# Reading the interface of a minibinder and its bacterial target

The starting design is an 88-residue minibinder that rests a long loop and its first and fourth helices against a phospholipase/carboxylesterase/thioesterase domain-containing protein from Gammaproteobacteria.

Target: MFDAVYVEPKKAANAVVIWLHGLGADGHDFEPVIPHLKLVDDLNVRFIFPHAPVQPVTCNNNIAMRSWYDILELSEIRKINEQDLIQTSKTINQLIEQQIHNGIPPKKVLLVGFSQGGAVALHTGLRFPSPLAGILALSTYMPREDSLKNEASDANKDIVIHMAHGDNDDMVTPRASKKTFNDLKTHQYNVSYNQYPMGHELCLKEIRDIGNWINELLS

Starting binder: MSEDVYDPGEPKGAGLTPIRIRVRMKKVKNEDDLRKFVNRIMRAIRRYLPDEADEIRARIFELYREGKDKLVEYLFEVAERAYEEAYK

Backbone model:
């Protein structure tokens, strides 16, 4: 088992959501959102919330905290440790592959990520060699865009991507997420961009939309 | 039933990172703004630094009145200690 919070459905799981937390949080962060998603009765979702490794974060005064990749310079387009991101994507690939090996079809595996976790979800899902259910990219940006043309998986060329973002987000600016949306459109991905009157957070309307997206993508 | 926004990361102290402190303290213009910010970060402080929590809260308001730069430096030190305790 991975270092993660696992929430099992009451009946045999027929789908998996892997939900990646933001910088400095942990796998417990989004567990309380589950009851508010209003999933349909015949959808038996296993939720998996991996814990990022505890490591020093350069832009956080080298304080050790849970982080998917190091942030080297804080700018609107962050300078990140790309090798950390690549290694994290390999770890998330292994988690996905474990679920597939255990009987979950890849088209029933959904990646969800918030902030730093959303960057990992995009990086991982667009490169994954089997067709996934989708990517929910929350309050986030796409890292390593310049490598996407060469690294993108044909298996996920038609993957559904839903982006969600707060109008007043002061941690990841709407300009940064709109750049990601436009880049994904330029790469011809099926992507939506959904805005909410909120900051770097999740409003109730967004949580309901996430639930609707989960129901649509995993049913 | 709550209509509130869900603020990810705050229970583990994600609201108490130097990045977030720098970003959010720019928006603090008065003590009412400060109180709102402090209320959000005190959950992590009480959880990981319970014996110091009341003193830290009082010190935050004291340092704000001396100057925002001094408060920010203090909050970086508090963040470091909170994260050290979180992983013991």

In the binder's loop, Y6 and G9 hydrogen-bond to target D29, while P8 meets target F30 and F114. Helix 1 runs past target N60, M171 and D170, and helix 4 covers target I63 and M65.

Every structure and outcome here comes from computer prediction, with nothing measured at the bench. Each step applies swaps to the running best, initially the starting binder.

## Step 1: Y6L and T17Y

Binder Y6 touches target F30 and V33 and hydrogen-bonds to the backbones of D29 and L202. Binder T17 rests on target M65. Assume both swaps are introduced: is binding predicted to drop?

Prediction: Yes, sharply.

The variant cannot be placed reliably. Losing the aromatic ring at 6 or crowding position 17 could be responsible.

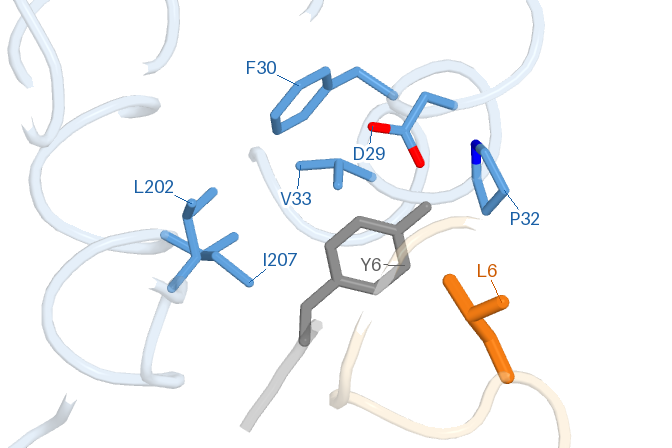
Y6L overlaid on the earlier pose, with the old side chain gray, the new one orange and target residues, including D29 and V33, blue. Only one of the repeated predictions is pictured each time, with dashes for its possible hydrogen bonds; the text counts only contacts that most of the models share.

## Step 2: E3D and T17S

Binder E3 grazes target L204, and T17 lies against target M65. Does this variant weaken or strengthen the association?

Prediction: It weakens it.

D3 has no stable partner, and S17 only brushes target N60. Threonine's methyl group may have helped hold the contact with target M65.

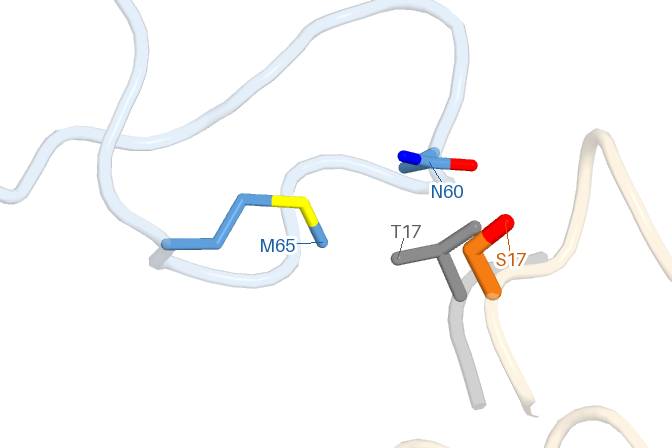
T17S beside target N60 and M65.

## Step 3: I19R and F76Y

Binder I19 nestles among target C59, N60, L74 and M171, while F76 skims target N61 and I63. Is there any binding benefit from these swaps?

Prediction: None. They are a serious liability.

No dependable pose emerges. Arginine's charge may suit these largely nonpolar surroundings poorly, though F76Y could contribute.

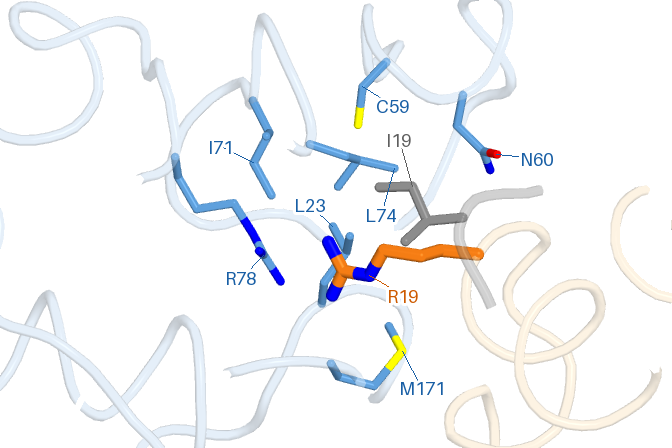
I19R among target N60, L74, R78 and M171.

## Step 4: F76V and Y87L

Binder F76 lightly touches target N61 and I63. Binder Y87 covers target V54, M65 and R66, hydrogen-bonding to the R66 backbone. With both replaced, is binding predicted to drop?

Prediction: Yes, it drops.

L87 touches only target A64, and V76 grazes target N61. Leucine has neither a broad ring nor a hydroxyl, which plausibly explains the decline.

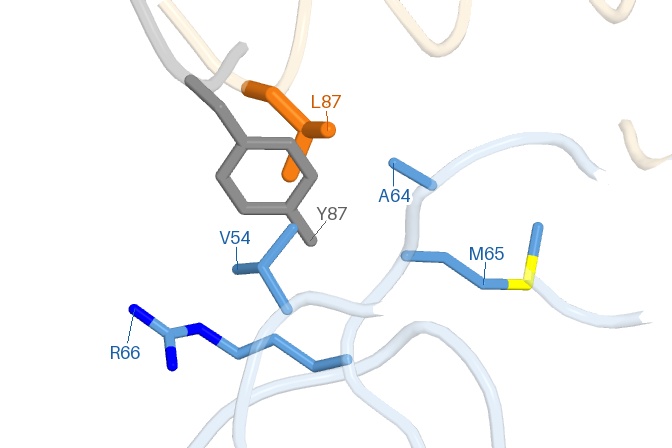
Y87L near target V54, A64, M65 and R66.

## Step 5: I19S and E80K

Binder I19 contacts target C59, L74 and M171 and bonds through its backbone to target N60. Binder E80 leans on target I63. Does this pair weaken or strengthen the association?

Prediction: It strengthens it, and becomes the running best.

S19 keeps the backbone bond and adds a side-chain hydrogen bond to target N60, while K80 still meets target I63. The hydroxyl may repay the lost nonpolar contact, but the charge reversal could also matter.

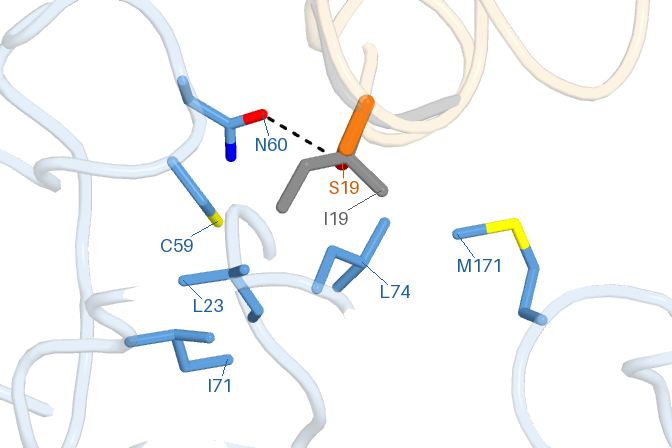
I19S among target C59, N60, L74 and M171.

## Step 6: K12S and F76I

In the running best, K12 has no lasting target contact, and F76 skims target N61 and I63. Does binding benefit from these swaps?

Prediction: Yes, it benefits, and both carry forward.

S12 touches target A25 and hydrogen-bonds to target D29, while I76 remains peripheral. A short hydroxyl side chain probably anchors the loop better than a flexible lysine, although neither swap is tested alone.

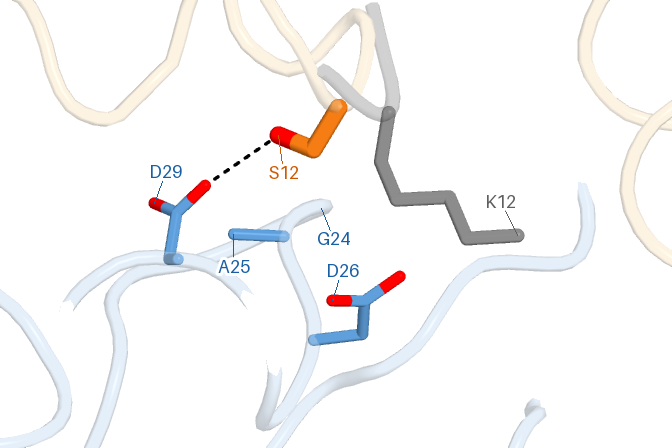
K12S beside target A25, D26 and D29.

## Step 7: R20F and R22E

Binder R20 lies on target M171, and R22 hydrogen-bonds to target N61. Suppose both are swapped: is binding predicted to fall?

Prediction: Yes, it falls.

F20 still meets target M171, but E22 finds no steady partner. Binder P8 also leaves target F30 and F114, so the cost may combine a missing hydrogen bond with a shifted loop.

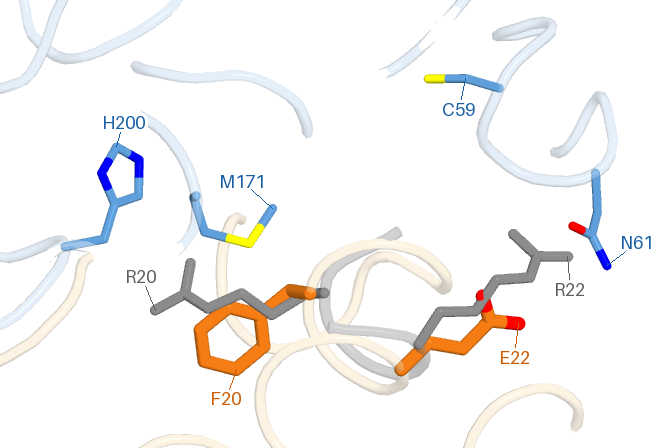
R20F and R22E near target N61 and M171.

## Step 8: T17A and Y83F

Binder T17 touches target M65. Binder Y83 covers target G24, I63 and M65 and hydrogen-bonds to the G24 backbone. Do these swaps weaken or strengthen the association?

Prediction: They strengthen it, and join the running best.

Both new residues keep their packing partners, and binder A14 gains contact with target G24. The hydrogen bond from position 83 is gone, suggesting that nonpolar fit matters more on this patch.

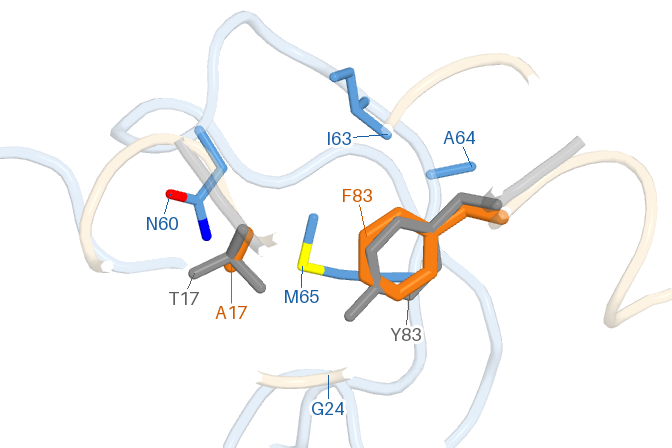
Y83F and T17A around target G24, I63 and M65.

## Step 9: V5M and S19W

Binder V5 contacts target E201 and C203, and S19 hydrogen-bonds to target N60. Any binding benefit here?

Prediction: No clear benefit or harm, so the running best stands.

M5 additionally reaches target M198. W19 spreads over target L23, N60, L74, R78 and M171, keeping the backbone bond. The added packing may simply offset the loss of serine's side-chain bond.

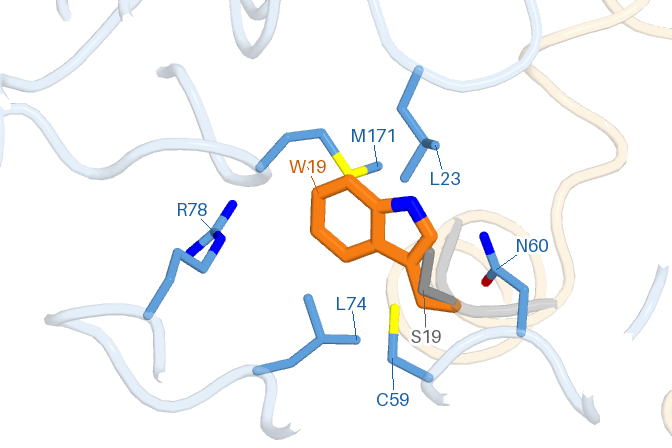
S19W among target L23, N60, L74, R78 and M171.

## Step 10: Y6L and A17F

Binder Y6 touches target V33 and bonds to target D29 and L202, while A17 sits on target M65. If both are swapped, is binding predicted to drop?

Prediction: Yes, steeply.

The variant has no trustworthy placement. As in step 1, Y6L accompanies a bulky ring at 17, so their effects cannot be separated.

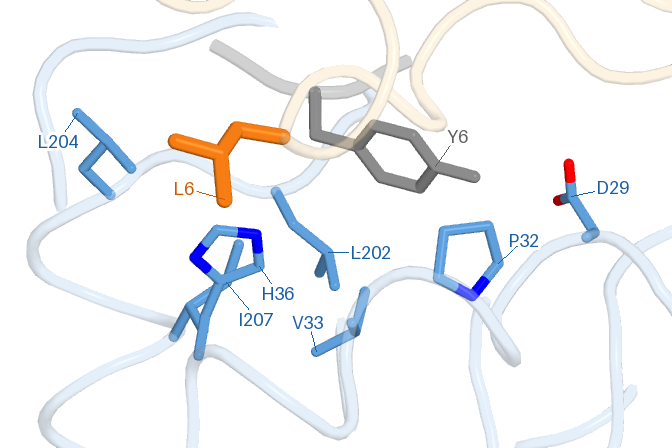
Y6L near target D29, V33 and L202.

## Step 11: P18N and S19Y

Binder P18 fits against target N60, N61 and I63, and S19 bonds to target N60. Does this variant weaken or strengthen the association?

Prediction: It weakens it greatly.

N18 hydrogen-bonds to target N60, and Y19 reaches target L23, L74 and M171. However, binder R22 loses target N61, and F83 loses target I63. Since tryptophan was tolerated at 19, removing proline seems a likelier cause than bulk alone.

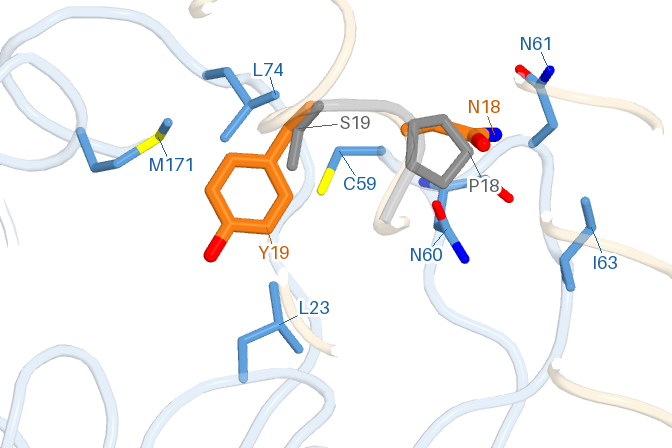
S19Y and P18N around target N60, N61, I63 and L74.

## Step 12: A14I and P18W

Binder A14 lies against target G24 and A25, and P18 against target N60, N61 and I63. Is there any binding benefit from enlarging both?

Prediction: None. The pair is a major liability.

With no reliable pose, contacts cannot explain the result. Both sites may need compact residues.

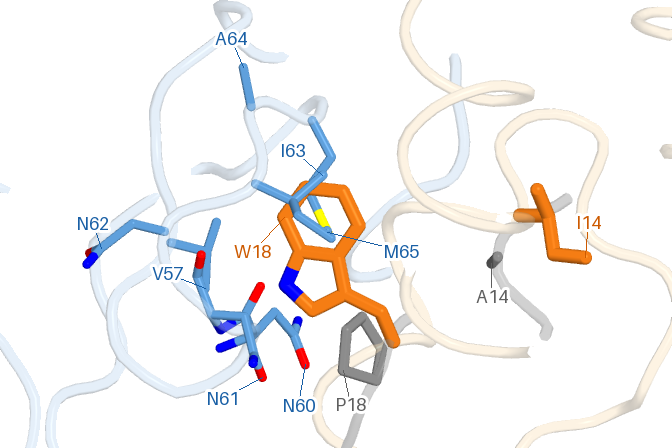
P18W and A14I overlaid on the earlier pose, near target N60, N61 and I63.

## Step 13: P8F and V23T

Binder P8 touches target F30, F114 and L202, while V23 touches target D170 and M171. Assume both swaps are made: is binding predicted to drop?

Prediction: Yes, it drops.

T23 keeps the same partners, but F8 now meets target P32, V33, L202 and I207. Binder Y6 and G9 lose their hydrogen bonds to target D29, suggesting that the larger ring displaces the loop.

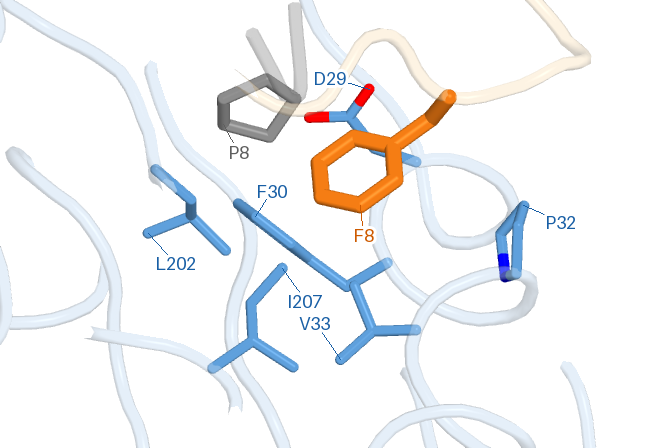
P8F near target F30, P32, V33 and I207, with the old binder overlaid on the new pose.

## Step 14: K27I and Y87F

Binder K27 forms a salt bridge with target D170. Binder Y87 covers target V54, M65 and R66 and bonds to the R66 backbone. Does this pair weaken or strengthen the association?

Prediction: It weakens it severely.

No convincing pose is found. Each swap removes a polar group that probably helps position a helix, and either loss could dominate.

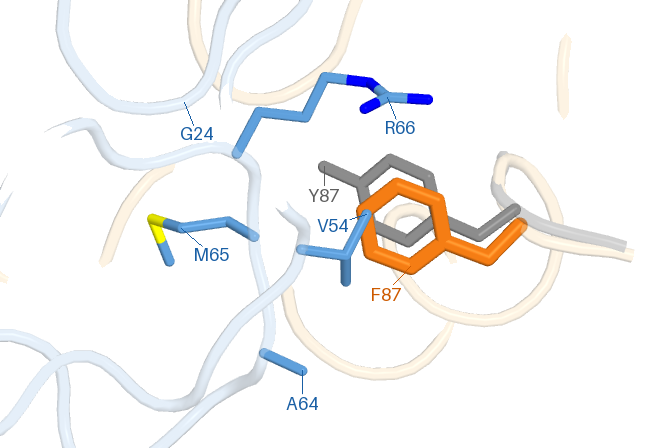
Y87F overlaid on the earlier pose, beside target V54, M65 and R66.

## Step 15: S12G and F83Q

Binder S12 touches target A25 and bonds to target D29, while F83 covers target G24, I63 and M65. Do these swaps bring any binding benefit?

Prediction: None. They carry a heavy cost.

G12 merely brushes target G24, and Q83 retains only target I63. A looser loop and reduced nonpolar coverage probably share the blame.

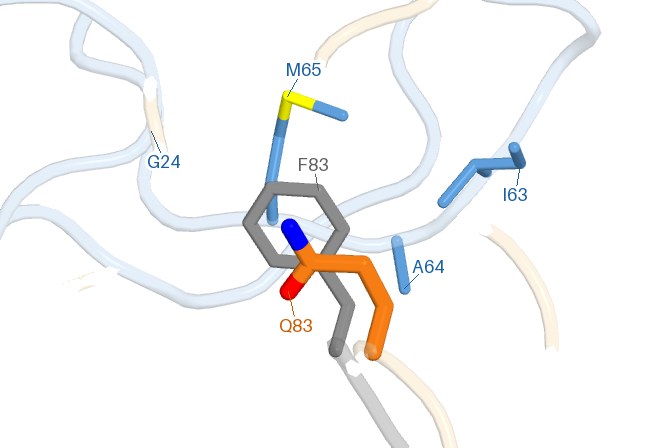
F83Q beside target G24, I63 and M65.

## The overall best design

The design from step 8 carries K12S, T17A, I19S, F76I, E80K and Y83F. It is predicted to bind far better than the start, with a confidently modelled interface.

Final binder: MSEDVYDPGEPSGAGLAPSRIRVRMKKVKNEDDLRKFVNRIMRAIRRYLPDEADEIRARIFELYREGKDKLVEYLIEVAKRAFEEAYK

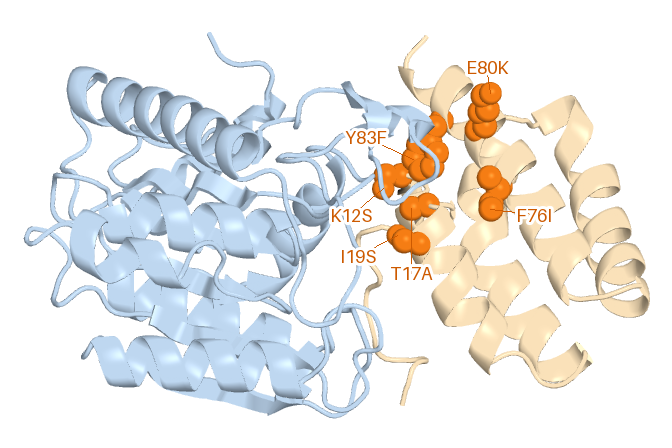
The final complex, with the target pale blue, the binder pale orange and changed side chains as orange spheres.

## What this target wants

Because swaps came in pairs, individual preferences are inferences. In the binder's loop, the predictions favor Y6 and P8 against the target's nonpolar residues, G9 and S12 bonding to target D29, and small nonpolar side chains at 14 and 17.

In helix 1, they favor P18, a serine at 19 for target N60, R22 for target N61, and positive charges at 24 and 27 facing target D170. In helix 4, they favor aromatic F83 over target I63 and M65, and Y87 with its hydroxyl intact.

The predictions argue against bulky rings at binder positions 8, 17 and 18, arginine at 19, and glutamine at 83. They favor compact side chains and preserved polar anchors over simply adding contact.